Scientist: The target is a JAB domain-containing protein from the TACK group of archaea, and the binder is an antibody Fv.

Target sequence: MKIYFCENVLYSLLSYARDMHPREIFLLLRGKRFRDGFLIYEFLFPPLTTLGKGFVSFNPSMIPIDLTIIGSLHSHPSGILEPSVEDYSGMYGVIMVIIAYPYNGVDCIAVFDKDGRHVHFEVVESSKC

Starting heavy and light chains: VH: QVQLQESGPGLVKPSETLSLTCTVSGFSVSKYAWHWVRQAPGKGLEWLGVIEFLGETDYNTPFTSRLTISVDTSKNQFSLKLSSVTAADTAVYYCAREDDLYLDHWGQGTLVTVSS VL: EIVLTQSPDFQSVTPKEKVTITCRASQSVGDILHWYQQKPDQSPKLLIKHASILASGIPSRFSGSGSGTDFTLTINSLEAEDAATYYCQQDGSSPSTFGQGTKLEIK

Backbone model:
């Protein structure tokens, strides 16, 4: 399985993570399916459940059925590009994308499947999106 | 609306190259994968190959040495060339758009006869 | 190469009856199995995508089920216009392949 990132989406995600640092971000990813993988062309802010004063959490059951949502993305302010045990409990879709401090390029991005294996990704110019 | 239309010669001589063009309206050819499928008279559907949105091709095994699929983004077209044809290549040829791994739009088909 | 075997090859059917067509794959194709209808002298038309999802504009009397190797197309109340040849197609493994087809005729 191969992952393709639309260039504009990728740099928007890196910029957003940098603006929110040191606060973690969590987003859903839309992908178009191809024979060898997915092209990620959009991200969504997940529906949140307010659990108390100023506290919200992601609830997967609140997401409408939408077959274009193929994965999730979150940030690691620590700079660590490996998933934690807690990261797997929050995984949605077929891939988990991690972006890590300093959020300055593709070297700060890693993609994992549901088994925790690294997935190859490529950046695709906007004219293909 | 989306339309795919095959064009090309309806008669090709044995040993020559069959050349077809699919003209696409309503979409950009650069955003989808594009297939060629053929059907010999009275027979079933046969998949020939695909060109992916990044330009990579995948051809059915019997055709790997004879088939070329290409895209012309400036004309919003994709094409098929099948070299060294024989009577066994006589068929209706369809172009089709792939979305999410299924073929959601098909051309009307064009009959190509290979005969002396 | 994954061989898709449809059953039956041919069926003559009374209107309003339920029709079931099967497609068996020689290896698992997951849910990447699609159904097409082809009327005489026409292009194929997508009916069911990803084993069970009805394509846009297709009547609700059509349905699909299955995953892996065994798939079924069902027409719950056959209409005269449903006389056609039906094909399954897989794209779970290269090369993409079609079943041999199932021809339905009206009695």
């Amino acid at each position: 399985m191969k992952i393709y990132f639309c260039e504009n989406v990728l740099y928007s995600l890196l910029s957003y993570a940098r603006d929110m640092h040191p606060r973690e971000i969590f987003l859903l990813l839309r992908g178009k399916r191809f024979r060898d993988g997915f092209l990620i062309y959009e991200f969504l802010f997940p529906p949140l459940t307010t659990l108390g004063k100023g506290f919200v959490s992601f609830n997967p059951s609140m997401i409408p059925i939408d077959l274009t949502i193929i994965g999730s993305l979150h940030s690691h302010p620590s700079g660590i590009l490996e998933p934690s045990v807690e990261d797997y409990s929050g995984m949605y879709g077929v891939i988990m994308v991690i972006i890590a401090y300093p959020y300055n390029g593709v070297d700060c991005i890693a993609v994992f499947d549901k088994d925790g294996r690294h997935v190859h990704f490529e950046v695709v110019e906007s004219s293909k999106c | 609306q989306v339309q795919l239309q095959e064009s090309g010669p309806g008669l090709v001589k044995p040993s020559e190259t069959l050349s077809l063009t699919c003209t696409v309206s309503g979409f950009s050819v650069s955003k989808y994968a594009w297939h060629w499928v053929r059907q010999a008279p009275g027979k079933g559907l046969e998949w020939l190959g695909v060109i992916e949105f990044l330009g990579e091709t995948d051809y059915n095994t019997p055709f790997t040495s004879r088939l070329t699929i290409s895209v012309d983004t400036s004309k919003n077209q994709f094409s098929l060339k099948l070299s060294s044809v024989t009577a066994a290549d006589t068929a209706v040829y369809y172009c089709a758009r792939e979305d999410d791994l299924y073929l959601d739009h098909w051309g009307q088909g064009t009959l190509v006869t290979v005969s002396s | 190469e994954i061989v898709l075997t449809q059953s039956p090859d041919f069926q003559s059917v009374t209107p309003k009856e339920k029709v079931t067509i099967t497609c068996r794959a020689s290896q698992s194709v997951g849910d990447i199995l699609h159904w097409y209808q082809q009327k005489p002298d026409q292009s194929p038309k997508l009916l069911i995508k990803h084993a069970s999802i009805l394509a846009s504009g297709i009547p609700s009397r059509f349905s699909g089920s299955g995953s892996g190797t065994d798939f079924t197309l069902t027409i719950n109340s056959l209409e005269a216009e449903d006389a056609a040849t039906y094909y399954c197609q897989q794209d779970g493994s290269s090369p993409s392949t079609f079943g041999q087809g199932t021809k339905l005729e009206i009695k």

Where do they meet?

Colleague: Numbering each chain sequentially, the target site comprises strand residues Y4, K32, R33, F34, L39, E122 and V124, helical S127 and K128, and loop residues R35 and C129. Every structure and effect here is computed rather than measured. Each candidate is compared with its parent, the best design so far.

Scientist: What's the effect on binding of L to R at heavy position 54, with I to M at light position 32?

Colleague: Negative, in the prediction. Heavy L54 rests against target Y4, V124 and K128, while light I32 only grazes target R33. The candidate has no reliable placement. Arginine may suit that partly hydrophobic, partly positive patch poorly, but the two replacements can't be separated.

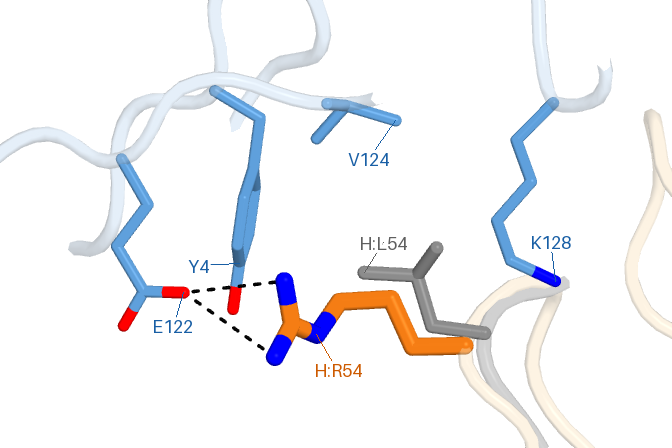
L to R at heavy position 54, with the old side chain gray, the new one orange, and target Y4, E122, V124 and K128 blue. Here and below, any dashes link polar atoms that lie close in one sampled model; a bond that most other predictions lack is treated as absent in the text.

Scientist: Is binding stronger or weaker with E to Q at heavy position 52 and F to I at heavy position 53?

Colleague: Predicted to be weaker. Heavy E52 forms a salt bridge with target R35, and heavy F53 lies against target F34, L39 and K128. The new contacts are uncertain. Isoleucine may fill that space less well than a ring, though either replacement could be responsible.

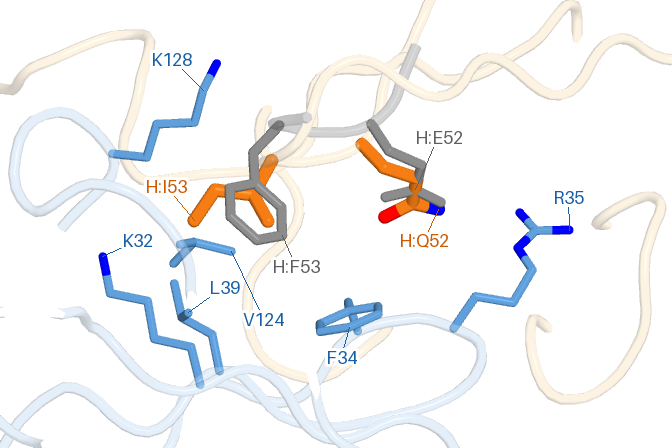
E to Q at heavy position 52 and F to I at heavy position 53, with target F34, R35, L39 and K128.

Scientist: Would S to Y at heavy position 30, with I to Y at light position 32, improve, impair or maintain binding?

Colleague: It's expected to impair it. Heavy S30 just brushes target S127 and K128, as light I32 does target R33. Large rings might crowd these margins, but without a dependable structure that remains a guess.

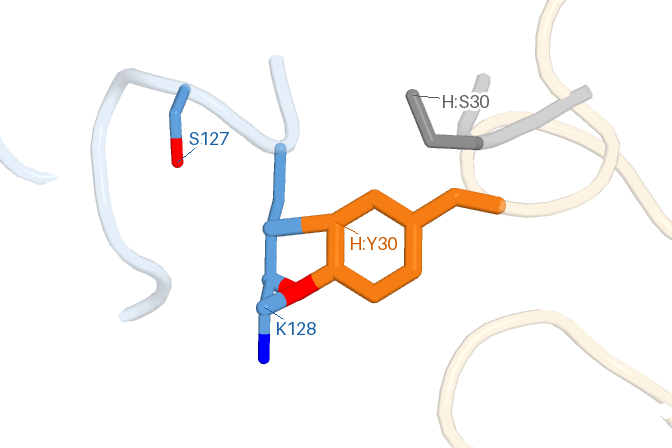
S to Y at heavy position 30, with target S127 and K128.

Scientist: Does I to S at light position 32, alone, compromise recognition?

Colleague: Yes, predicted recognition suffers, and the antibody's placement becomes uncertain. The marginal contact with target R33 doesn't explain that. Perhaps isoleucine supports the neighbouring antibody loops in a way that small, polar serine can't.

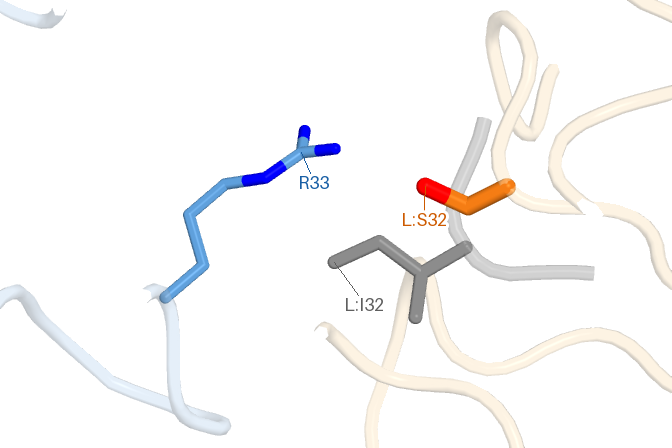
I to S at light position 32, with target R33.

Scientist: What's the effect of F to Y at heavy position 53 and S to R at light position 96?

Colleague: Negative for modelled binding, so the starting design remains the parent. No trustworthy arrangement emerges. Tyrosine adds a hydroxyl where heavy F53 meets hydrophobic target F34 and L39, and arginine adds positive charge where light S96 skims target R35. Either could be unfavorable.

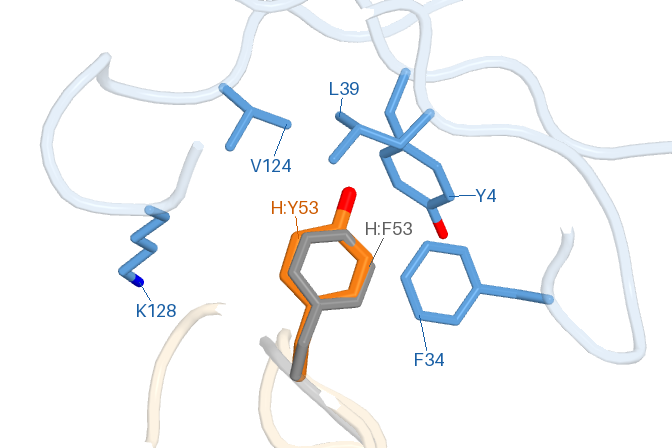
F to Y at heavy position 53, with target Y4, F34, L39, V124 and K128.

Scientist: Stronger or weaker with E to Y at heavy position 52?

Colleague: Much stronger, by prediction. The position gives up its salt bridge with target R35 and lays a ring against target F34. Elsewhere, heavy Y32 gains a hydrogen bond and heavy D99 a salt bridge to target K32, while heavy D100 hydrogen-bonds to the backbone of target R33. Heavy K31 loses its backbone hydrogen bond to target K32, and heavy V50 leaves target R35. Aromatic packing and the accompanying adjustments apparently outweigh the lost charge pair. This becomes the parent.

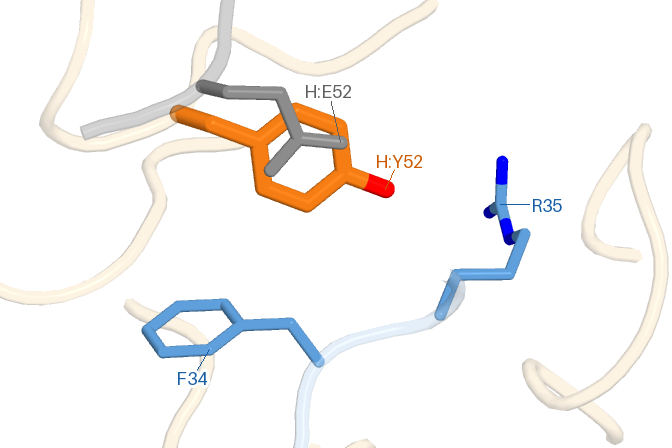
E to Y at heavy position 52, with target F34 and R35.

Scientist: What's your estimate for E to A at heavy position 56 with D to Q at light position 91?

Colleague: It likely impairs binding, by a large predicted margin. Alanine removes a negative charge near target D36, which ought to ease repulsion. Light D91 has a salt bridge and a backbone hydrogen bond to target R35, and neutral glutamine can't keep the bridge. With no reliable model of the complex, though, the cause stays unresolved.

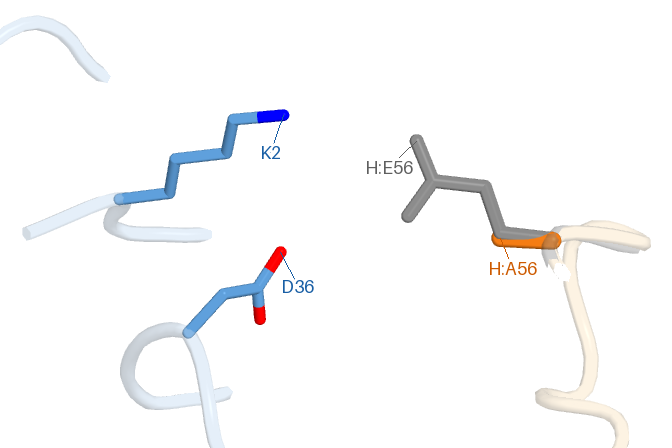
E to A at heavy position 56, overlaid on the parent's pose, with target K2 and D36.

Scientist: Do K to G at heavy position 31 and D to E at heavy position 58 compromise recognition?

Colleague: No, predicted recognition improves, and both carry forward. Heavy K31 leans on target K128 and C129, whereas glycine uses its backbone to hydrogen-bond with target K32 and the backbone of K128. Heavy S30 now meets target K128 and bonds to the backbone of S127, although heavy F53 loses its contacts with K128 and heavy Y32 its hydrogen bond to target K32. Heavy E58 keeps the salt bridge to target R35. Glycine plausibly lets the loop sit closer, but the longer acid may contribute too.

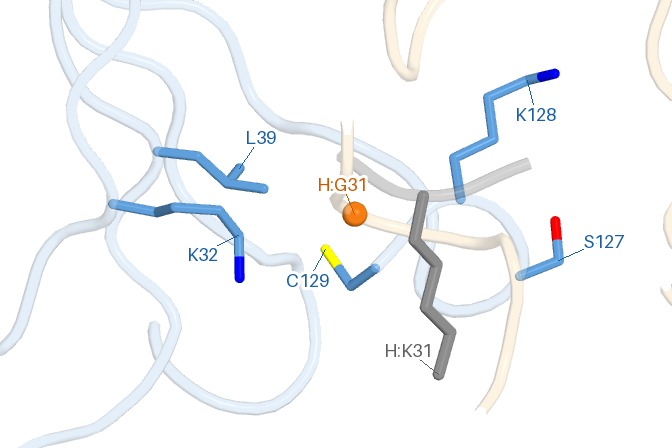
K to G at heavy position 31, with target K32, L39, S127, K128 and C129.

Scientist: What's the effect of G to Y at light position 92?

Colleague: Neutral, as computed. Both residues hardly reach target R35, so the ring seems tolerated without adding anything useful. The parent stays.

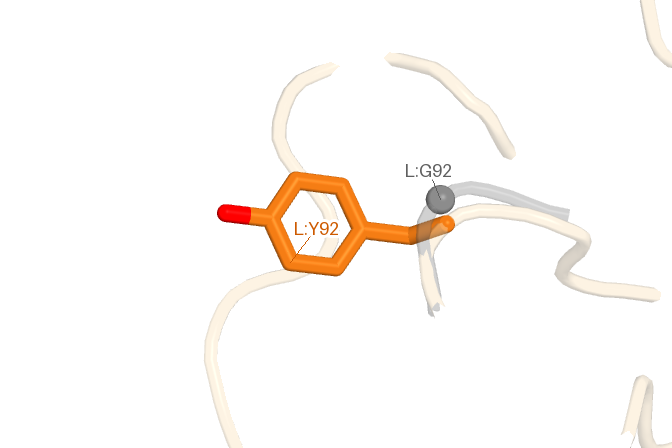
G to Y at light position 92, with no target residue close enough to draw.

Scientist: Stronger or weaker with D to E at heavy position 99 and D to G at light position 91?

Colleague: Stronger in the prediction, making this the new parent. Heavy D99 by now only grazes target K32, and glutamate finds no steady partner on the target. Light G91 gives up both the salt bridge and the hydrogen bond to target R35, keeping only a faint contact. The contacts don't explain the gain, but that bridge is evidently dispensable here.

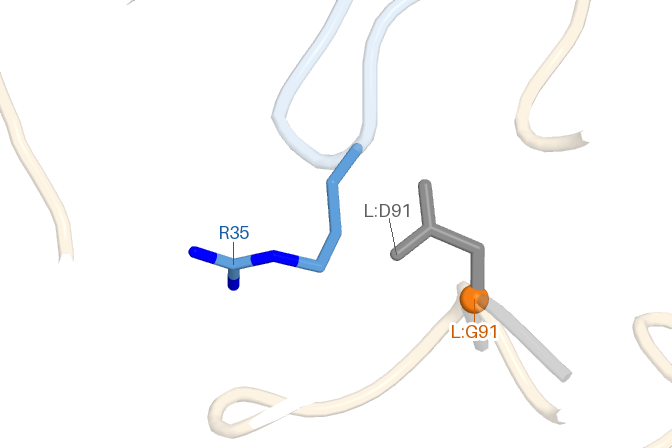
D to G at light position 91, with target R35.

Scientist: Would Y to E at heavy position 32, with E to A at heavy position 98, improve, impair or maintain binding?

Colleague: It's expected to impair it severely. Heavy Y32 lies against target K32, while heavy E98 has little contact with target R33 and F34. The candidate can't be placed with confidence. An acid might pair with lysine, but it sacrifices the ring's broad surface, and heavy E98 may help shape its own loop.

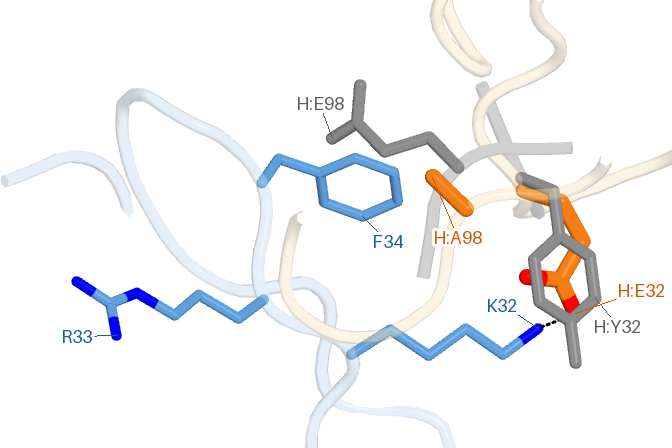
Y to E at heavy position 32 and E to A at heavy position 98, with target K32, R33 and F34.

Scientist: Is recognition compromised by E to L at heavy position 98 and D to Y at heavy position 100?

Colleague: Yes, greatly, according to the prediction, and no clear binding arrangement emerges. In the parent both acids only brush target R33, with heavy E98 also near F34, so direct contacts explain little. They may maintain the loop's shape or complement this positively charged stretch of target.

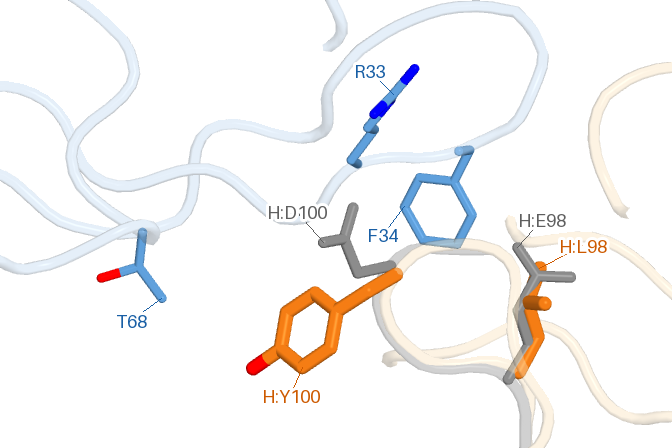
E to L at heavy position 98 and D to Y at heavy position 100, overlaid on the parent's pose, with target R33, F34 and T68.

Scientist: What's the effect of G to F at heavy position 31?

Colleague: Strongly negative for predicted binding. The ring contacts target K32, L39, Y41 and C129, and heavy E99 gains a salt bridge to K32. However, glycine's backbone hydrogen bonds to target K32 and K128 disappear, as does the bond from heavy S30 to target S127. The close backbone fit seems worth more than the added packing.

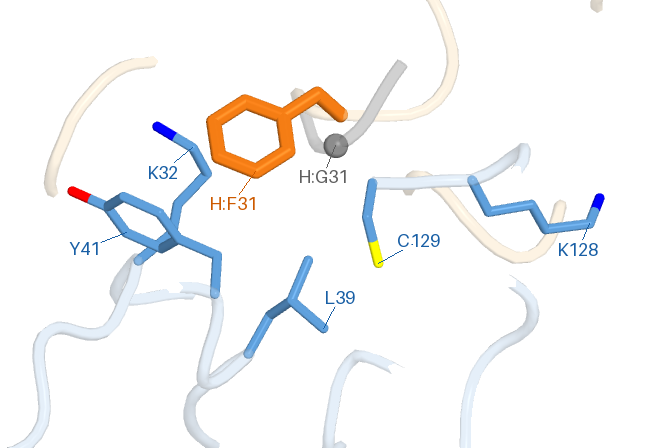
G to F at heavy position 31, with target K32, L39, Y41, K128 and C129.

Scientist: Stronger or weaker with S to N at heavy position 30 and G to K at heavy position 31?

Colleague: Much weaker, as modelled. Asparagine only skims target S127 and K128, losing serine's hydrogen bond and packing. Lysine rests on target C129 without glycine's backbone bonds, and heavy A33 comes away from target F34. This again suggests that the loop fits best with small residues, though neither replacement is isolated.

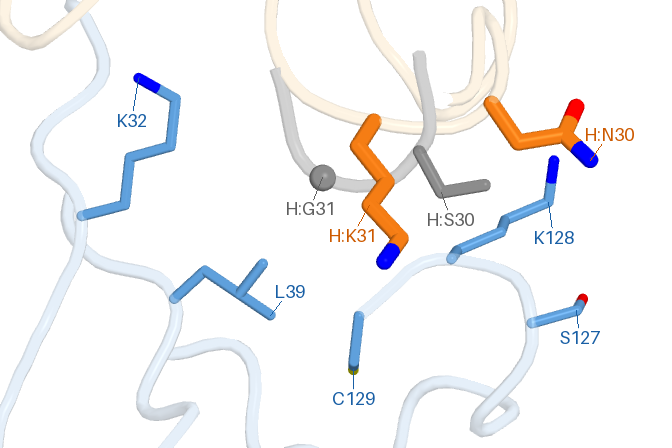
S to N at heavy position 30 and G to K at heavy position 31, with target K32, S127, K128 and C129.

Scientist: What's your estimate for G to N at heavy position 31 with I to T at light position 32?

Colleague: A large predicted impairment, with no dependable structure. Asparagine may disturb the backbone bonds to target K32 and K128. But light I32, despite its slight contact with target R33, is also sensitive to replacement, so either could contribute.

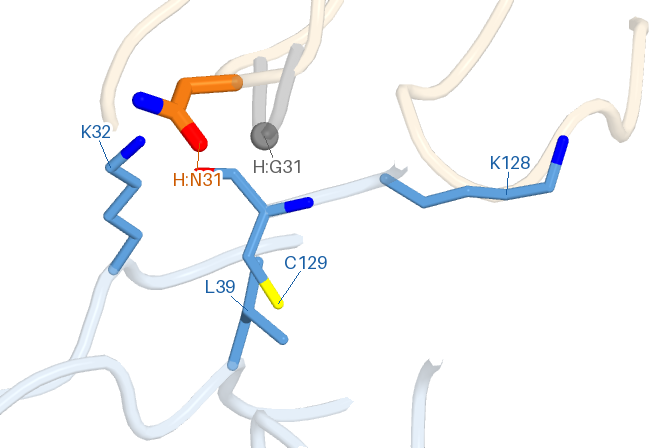
G to N at heavy position 31, overlaid on the parent's pose, with target K32, L39, K128 and C129.

Scientist: Which design is best overall?

Colleague: The one carrying heavy G31, Y52, E58 and E99 with light G91. Its interface is confidently modelled, and it is predicted to bind far better than the start.

Its sequences: VH: QVQLQESGPGLVKPSETLSLTCTVSGFSVSGYAWHWVRQAPGKGLEWLGVIYFLGETEYNTPFTSRLTISVDTSKNQFSLKLSSVTAADTAVYYCAREEDLYLDHWGQGTLVTVSS VL: EIVLTQSPDFQSVTPKEKVTITCRASQSVGDILHWYQQKPDQSPKLLIKHASILASGIPSRFSGSGSGTDFTLTINSLEAEDAATYYCQQGGSSPSTFGQGTKLEIK

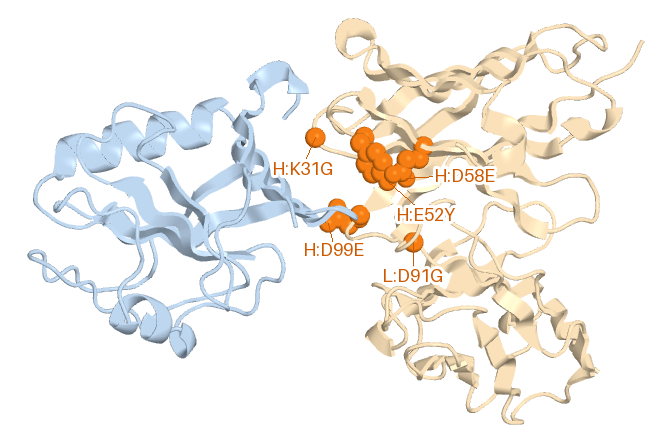
The whole final complex, with the target pale blue, the binder pale orange and side chains that differ from the start as orange spheres.

Scientist: So what does this target want from a binder?

Colleague: The predictions favor hydrophobic and aromatic packing from the heavy chain. Heavy A33, Y52, F53 and L101 gather around target F34, heavy F53 and L54 cover target Y4 and V124, and heavy Y32 lies against target K32. They also favor small residues, heavy S30 and G31, hydrogen-bonding to the target backbone at S127 and K128, and an acid at heavy position 58 to pair with target R35.

They disfavor bulk at heavy position 31 and serine in place of light I32. Less certainly, since the replacements come in pairs, they argue against adding polarity at heavy positions 53 and 54, losing the ring at heavy position 32, or removing the acids at heavy positions 98 and 100.